Student: The target is the Hint domain-containing protein from Pontibacter aydingkolensis, and the binder is a 65-residue minibinder. Here are the two starting sequences.

Target: MENGFQCSSEGTCLVAGTMVKMADGTEKMIEHLVVGDELESYDIATLDKDNESLEYVKNWNVAELQHAPVTAKIKSIEEFPVVGIYDFNSGALQSTADHAHFVYSDGAYRFKQSRDVAVGDALVKVDGTTEEITSIEVLMIKRPVYKIDVEEYDVYCGNGYITHNPIIKGDQPVIP

Starting binder: MRELIREMERILRSGMPPVEQFFEIERRFFRRGRGKEYMEAANAAADSNSPEPFNQRVLEYLRRQ

Predicted complex (target, then binder):
């Protein structure tokens, strides 16, 4: 990350204008969040909240969702300007390529990075219902994006959809 | 900078889909500490009113710097 720039494929971010559900039941624009704000999060059964590695997150799944609302405090917030935004369902949710979304896919609830989501997957809403993804576009537009990391729990709510904290890709070799 | 522009030219001719080209090009610039230069070009391309594909508009901007 140099001079406040970050590659749009490595940011794990949601776009400005995303409405984040707060622990008190209100919503706040992602660009107005501050460290220490309390968000609605979820204690998802069988999800190991102490393992945020990409390998774990990509391989975890369950046939039946059991989740309970909890409060998670924002640990850090970073803003980046990017070009190249994944756009699901014509503006319903917009993110960087590597952001992990909670989806129902292939008979299971799981996380997929934006680049791995397919038409026919369904975004999982806070009430546990799903919304089918019918369009996926990458928009070459200028947008501020926000990387939100919460304490203890691994998820929060953006635009009514459950979404994942920044994932840890581990000590990986630099590949050209 | 000349090396990155040459790599970009090869990627644009590779047959790779445009979205994959975009992310590969962006990644290469950032890994070499040229993220600012890339973002200036990408912003200009995003603002331009040109019939050319996005990645080509970025290349043309970089060639003129």

How does this design sit?

Tutor: Every structure and every outcome we discuss is computed, not measured. In the model, binder helix 2 does much of the work. Its Phe22 and Phe23 cover a patch that includes the target's Val83, Tyr86 and Val138, its Glu26 hydrogen-bonds to the target's Ser8, and its Phe30 lies against the target's Phe5, Gln6 and Cys7. From helix 3, Asn43 rests on the target's Lys142, and Asp47, in the loop after it, forms a salt bridge with that lysine. Phe54, on helix 4, covers the target's Val83 and Met140.

Student: Start with Glu26Lys and Asn43Val together. Would they likely compromise the hold of the binder on the target?

Tutor: Yes, the predicted hold is weaker, so the incumbent stays. Glu26 gives up its hydrogen bonds to the target's Ser8, and Lys26 lies against the target's Pro176 instead. Val43 still touches the target's Lys142 and adds Pro81. The whole pose shifts, so the blame can't be divided, but losing the serine hydrogen bonds is a plausible cost.

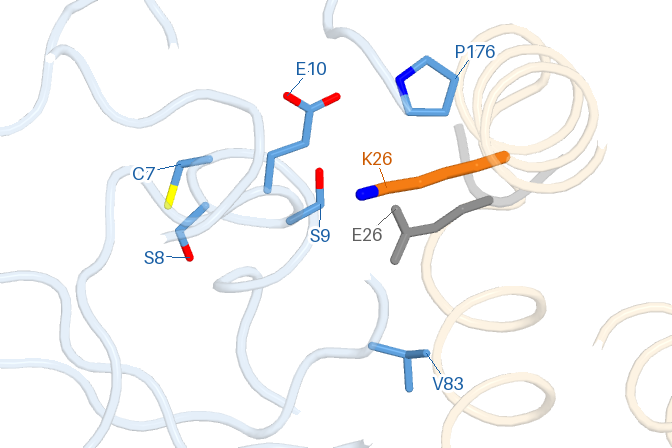
Glu26Lys on the binder, with the old side chain in gray, the new one in orange and target residues, including Ser8 and Pro176, in blue. Each close-up shows one of several predicted models, with close polar atoms joined by dashes; only those that persist from model to model count as bonds in the text.

Student: Next, Glu26Leu with Arg27Leu. Arg27 has no steady contact in the incumbent. Is this variant predicted to be the better binder?

Tutor: No, it is predicted to be far worse, and the incumbent stays. The model offers no trustworthy placement for either leucine, so there are no new contacts to read. One inference is that leucine, being nonpolar, cannot replace Glu26's hydrogen bonds to the target's Ser8. Arg27Leu may contribute too.

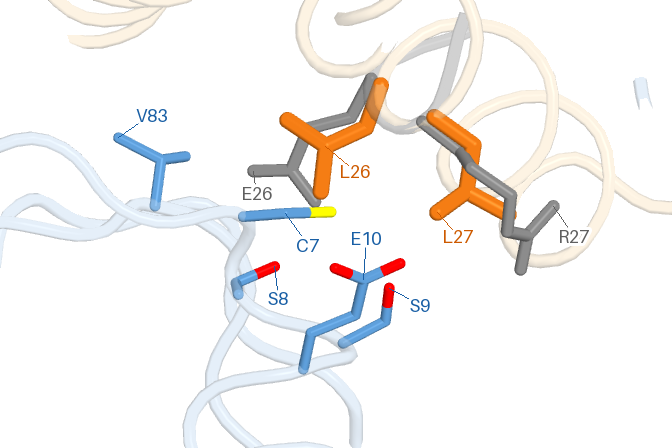
Glu26Leu and Arg27Leu laid onto the earlier design's pose, near the target's Ser8, Ser9 and Glu10.

Student: What about Lys36Gln and Asn43His, both on helix 3? Lys36 lies against the target's Phe5. Would you expect the pair to help the binder engage the target?

Tutor: No, predicted engagement is about the same, and the incumbent stays. Gln36 only grazes the target's Phe5, while His43 keeps Lys142 and reaches the target's Pro81 and Val83. Elsewhere, Phe22 loses the target's Gly84 and Phe30 loses Gln6. These gains and losses may roughly cancel.

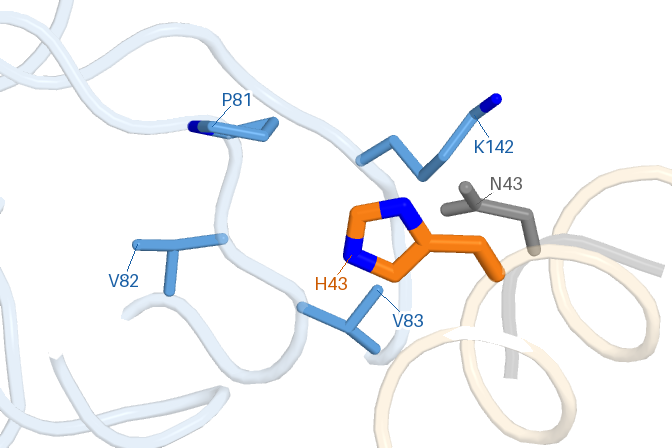
Asn43His on the binder, beside the target's Pro81, Val83 and Lys142.

Student: Now Phe30Lys on helix 2 with Asp47Gly in the loop. That removes an aromatic ring and the salt bridge to the target's Lys142. Would that likely compromise the hold?

Tutor: Unlikely; the hold is predicted to tighten, and this variant becomes the incumbent. Lys30 only skims the target's Cys7 and its neighbors, while Gly47 makes a backbone-to-backbone hydrogen bond with the target's Met140. The pose shifts too: Phe22 reaches the target's Ser9, Phe23 reaches Glu10, and Glu26 now hydrogen-bonds to Ser9. The new backbone bond may help offset the lost salt bridge, but the two changes can't be separated.

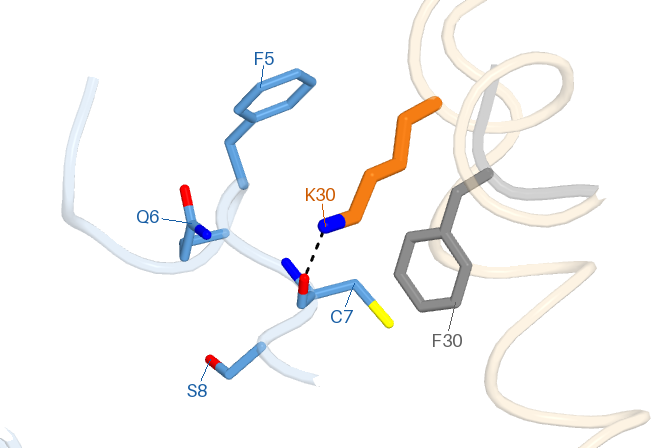
Phe30Lys on the binder, near the target's Phe5, Gln6, Cys7 and Ser8.

Student: From there, Arg34Tyr and Asn43Asp, both on helix 3. Is this variant predicted to be the better binder?

Tutor: Yes, it is predicted to be better, and it takes over as the incumbent. Position 34 has no steady target contact before or after. Asp43 keeps Asn43's place against the target's Lys142 and adds a salt bridge. Opposite charges suit each other here, which makes Asp43 the likelier contributor, though the contacts don't rule out a role for Tyr34.

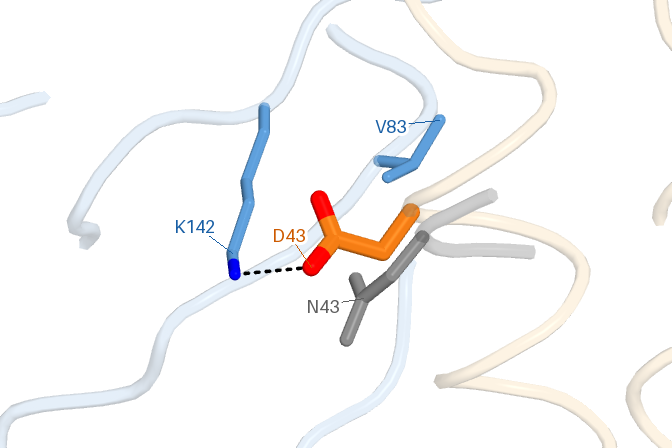
Asn43Asp on the binder, facing the target's Lys142, with Val83 nearby.

Student: Try Phe23His with Phe54Val. Phe23 now touches the target's Ser9, Glu10, Tyr86, Ala97 and Arg115. Would you expect the pair to help?

Tutor: No, it should hinder engagement badly, so the incumbent stays. Neither new side chain gets a reliable placement. Valine is smaller than phenylalanine and may cover the target's Val83 and Met140 less well, but this variant alone can't say which change does the damage.

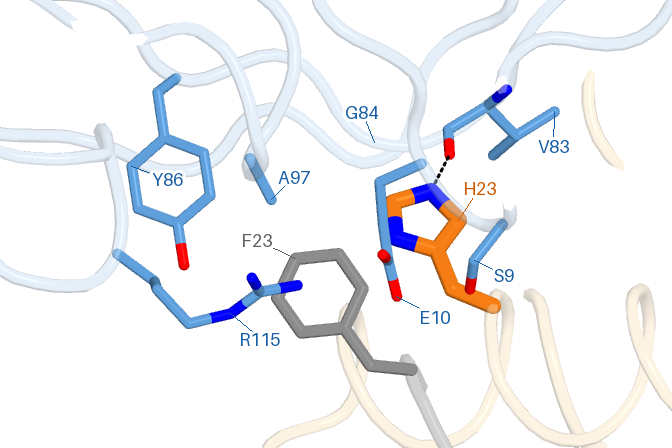
Phe23His on the binder, among the target's Ser9, Glu10, Tyr86 and Arg115.

Student: Then Ala42Tyr with Phe54Val. Ala42 lies on helix 3 and just brushes the target's Val83. Would this likely compromise the hold?

Tutor: Yes, severely, according to the prediction, and the incumbent stays. Again the model can't place the new side chains with confidence. Tyr42 is much bulkier than alanine and could crowd the site, while Val54 again offers less surface than Phe54. Either could be responsible.

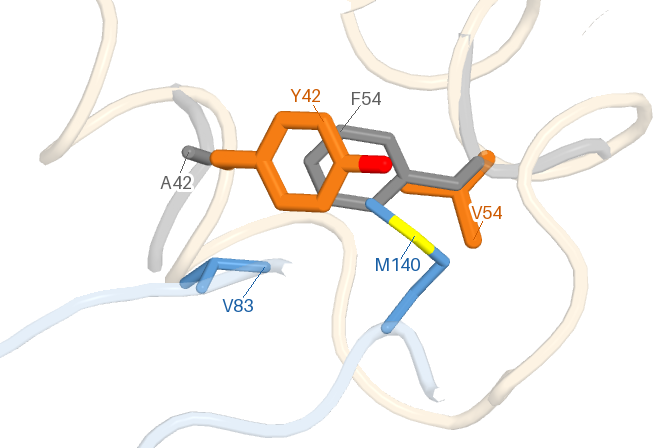
Ala42Tyr and Phe54Val laid onto the earlier design's pose, near the target's Val83 and Met140.

Student: Suppose Phe23His comes with Pro53Ala instead, leaving Phe54 alone. Is that variant predicted to be the better binder?

Tutor: Yes, it is predicted to be better, and it becomes the incumbent. His23 still covers the target's Ser9 and Glu10 and gains a hydrogen bond to Tyr86, though it drops Ala97 and Arg115. Position 53 has no steady target contact either way. Histidine's polarity may suit this patch, but Pro53Ala could also matter. At least Phe23His isn't harmful in every setting.

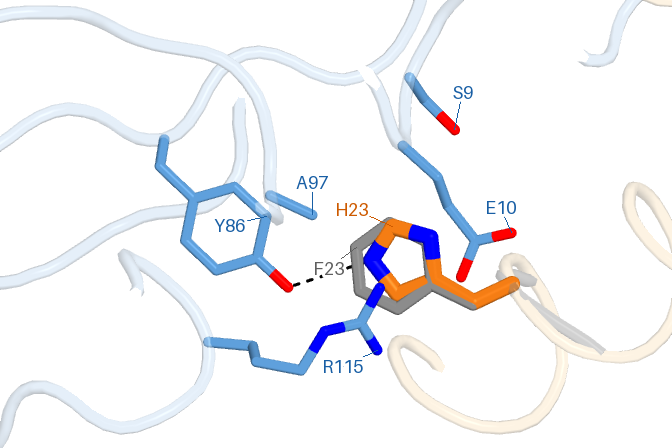
Phe23His on the binder, beside the target's Ser9, Glu10 and Tyr86.

Student: Glu26 hydrogen-bonds to the target's Ser9 but sits close to Glu10, a like charge. Would you expect Glu26Arg, alongside Gly47Met, to help?

Tutor: No, it should hinder engagement strongly, and the incumbent stays. Arg26 does form a salt bridge with the target's Glu10, but the hydrogen bonds to Ser9 are gone, and Arg27 loses its own salt bridge with Glu10. Met47 keeps the backbone bond to Met140 and adds contact with the target's Ile141. The new attraction apparently doesn't repay what is lost, though Met47 may share the blame.

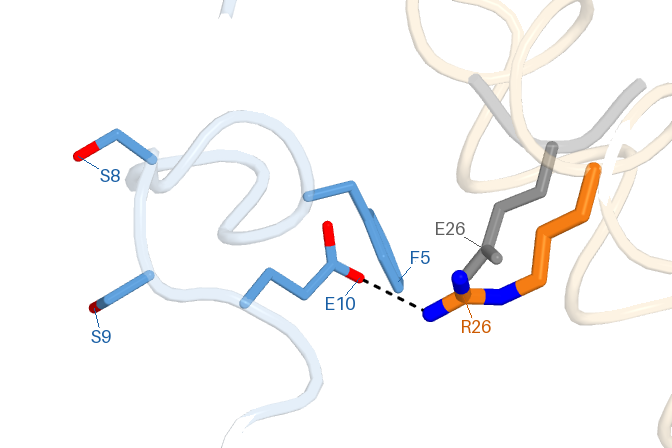
Glu26Arg on the binder, near the target's Ser8, Ser9 and Glu10.

Student: Consider Asp43Gln and Pro51Asp. Pro51, on helix 4, touches the target's Met140. Would they likely compromise the hold?

Tutor: Yes, the predicted loss is large, and the incumbent stays. Neither replacement is placed reliably. Gln43 carries no charge to pair with the target's Lys142, and Asp51 puts a charge where a nonpolar residue met Met140. Both are reasonable suspects, and neither is isolated.

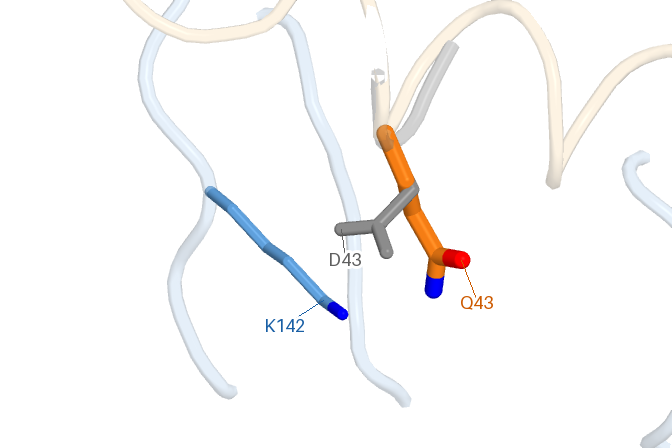
Asp43Gln laid onto the earlier design's pose, beside the target's Lys142.

Student: A gentler swap is Glu26Gln, with Ser48Glu in the loop. Is this variant predicted to be the better binder?

Tutor: No, it is predicted to be worse, and the incumbent stays. Gln26 hydrogen-bonds to the target's Ser8 but loses both bonds to Ser9. Lys30 picks up a salt bridge with the target's Glu10 just as Arg27 loses one. Ser48 only grazed Met140, and Glu48 has no steady contact. The weaker grip on Ser9 may explain the drop.

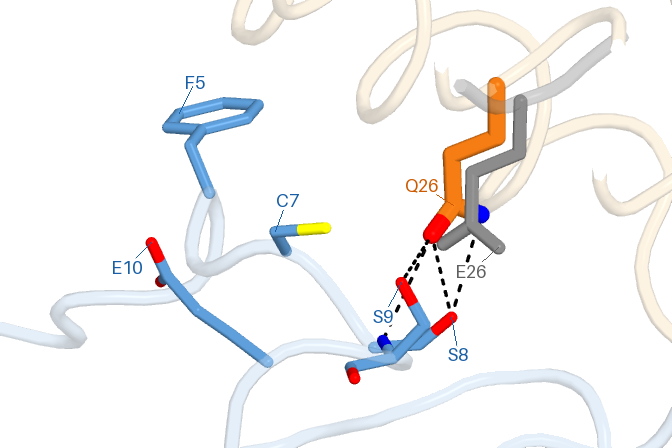
Glu26Gln on the binder, near the target's Ser8, Ser9 and Glu10.

Student: Would you expect Glu26Met and Phe54Met to help the binder engage?

Tutor: No, they should hinder it greatly, and the incumbent stays. Met54 still covers the target's Val83 and Met140, so those contacts don't explain the result. Met26 merely skims Val83 and can't replace the hydrogen bonds to Ser9, and Arg27's salt bridge with the target's Glu10 disappears as well.

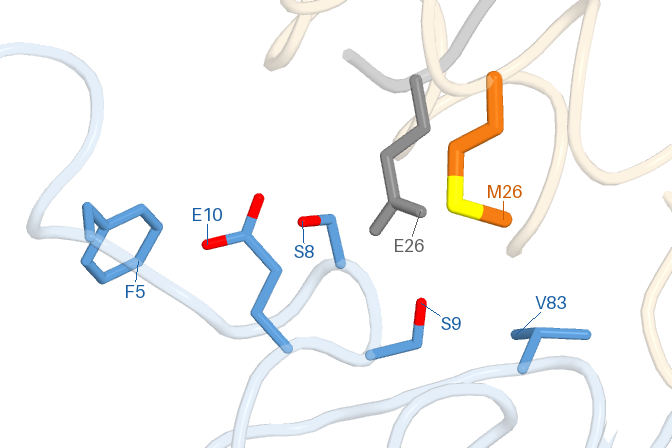
Glu26Met on the binder, near the target's Ser9, Glu10 and Val83.

Student: Glu26Asp keeps the negative charge. Paired with Arg27Tyr, would it likely compromise the hold?

Tutor: Yes, the hold is predicted to weaken, and the incumbent stays. Asp26 has no steady target contact; its side chain is shorter, which may be why. Tyr27 gives up Arg27's salt bridge with the target's Glu10 and only grazes Gln172. Both losses could count.

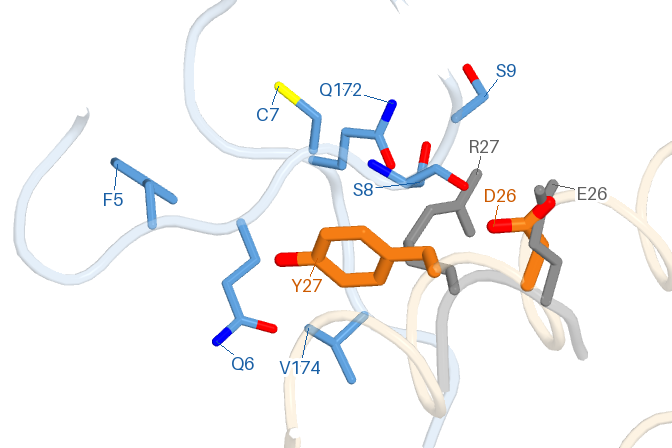
Glu26Asp and Arg27Tyr on the binder, near the target's Ser8, Ser9 and Gln172.

Student: Now Arg28Gln with Phe54Ile. Arg28, on helix 2, hydrogen-bonds to the backbone of the target's Ile175. Is this variant predicted to be the better binder?

Tutor: No, it is predicted to be far worse, and the incumbent stays. With no dependable placement for either side chain, the fate of Arg28's bond is unknown. Ile54 is nonpolar but lacks an aromatic ring, which may matter against the target's Val83 and Met140.

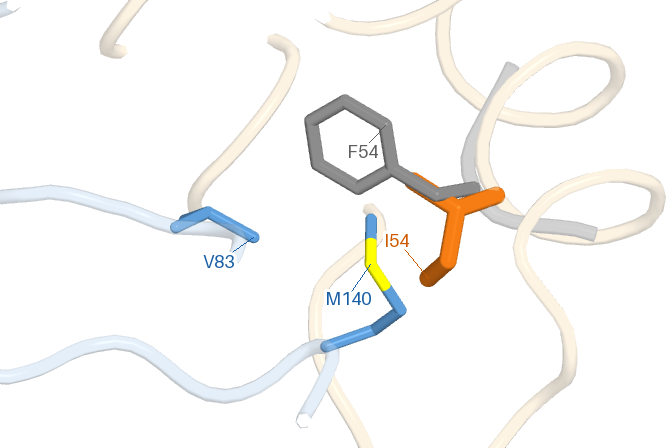
Phe54Ile on the binder, facing the target's Val83 and Met140.

Student: And Glu24Met with Phe54Arg? Glu24 lies against the target's Ile175. Would you expect that to help?

Tutor: No, it should hinder engagement heavily, and the incumbent stays. The new side chains can't be placed with confidence. Arg54 would bring a charge to the nonpolar patch formed by the target's Val83 and Met140, a likely poor match, but the part played by Met24 is unknown.

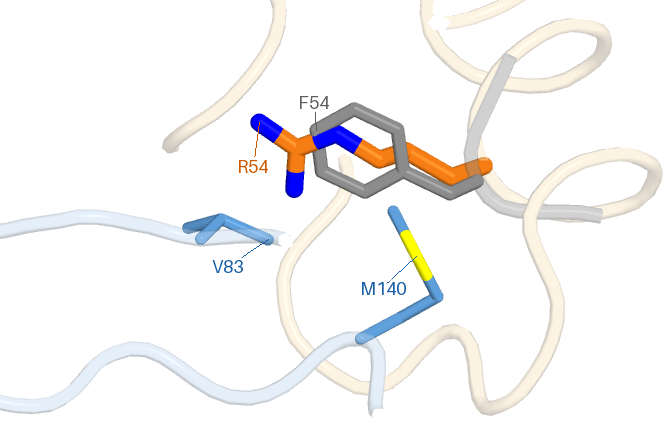
Phe54Arg on the binder, facing the target's Val83 and Met140.

Student: What of Ser50Phe with Phe54Val? Ser50 only brushes the target's Met140. Would the pair likely compromise the hold?

Tutor: Yes, the predicted loss is large, and the incumbent stays. Placement fails for both residues. An added aromatic at position 50 evidently doesn't make up for Val54's smaller surface, if that is the cause; Phe50 itself may also disturb the fit.

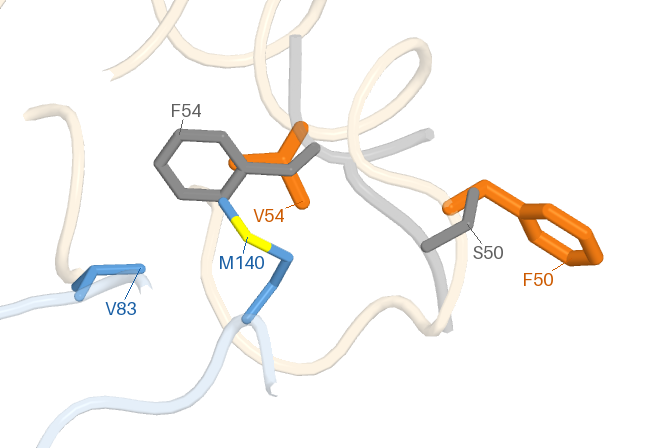
Ser50Phe and Phe54Val on the binder, near the target's Val83 and Met140.

Student: So which design comes out on top?

Tutor: The one carrying Phe23His, Phe30Lys, Arg34Tyr, Asn43Asp, Asp47Gly and Pro53Ala. It is predicted to bind far better than the starting design.

Final binder: MRELIREMERILRSGMPPVEQFHEIERRFKRRGYGKEYMEAADAAAGSNSPEAFNQRVLEYLRRQ

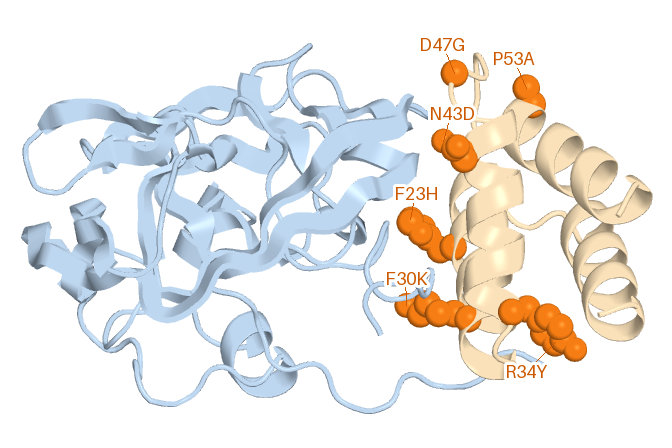
The whole final complex, with the target in pale blue, the binder in pale orange and the side chains that differ from the start as orange spheres.

Student: What does this target want from a binder, then?

Tutor: The predictions favor a glutamate at position 26, hydrogen-bonded to the target's Ser8 and Ser9 loop. Lysine, leucine, arginine, glutamine, methionine and aspartate all fare worse there, though always alongside a second change. Neither charge nor polarity alone seems to be enough.

They also favor an aromatic at position 54, over the target's Val83 and Met140. Valine, isoleucine, methionine and arginine all come with large predicted losses, again never tested alone. Phe22 adds nonpolar cover nearby and is never changed.

At position 43, an acid suits the target's Lys142. Aspartate arrives with a gain, histidine with no clear change, and valine and glutamine with losses, each in company. At position 47, glycine works with a backbone bond to Met140, while methionine keeps that bond in a variant that fares far worse.

Position 23 can take a polar aromatic: histidine reaches the target's Tyr86 and succeeds when Phe54 is kept. Position 30 accepts lysine in place of phenylalanine, and Arg27 is worth keeping for its salt bridge with the target's Glu10.

What to avoid, on these predictions, is giving up Glu26's hydrogen bonds for a new charge pair or greasy contact, trimming Phe54, or putting a charge against Met140. Because the changes come in pairs, treat each of these as a strong lead, not a settled rule.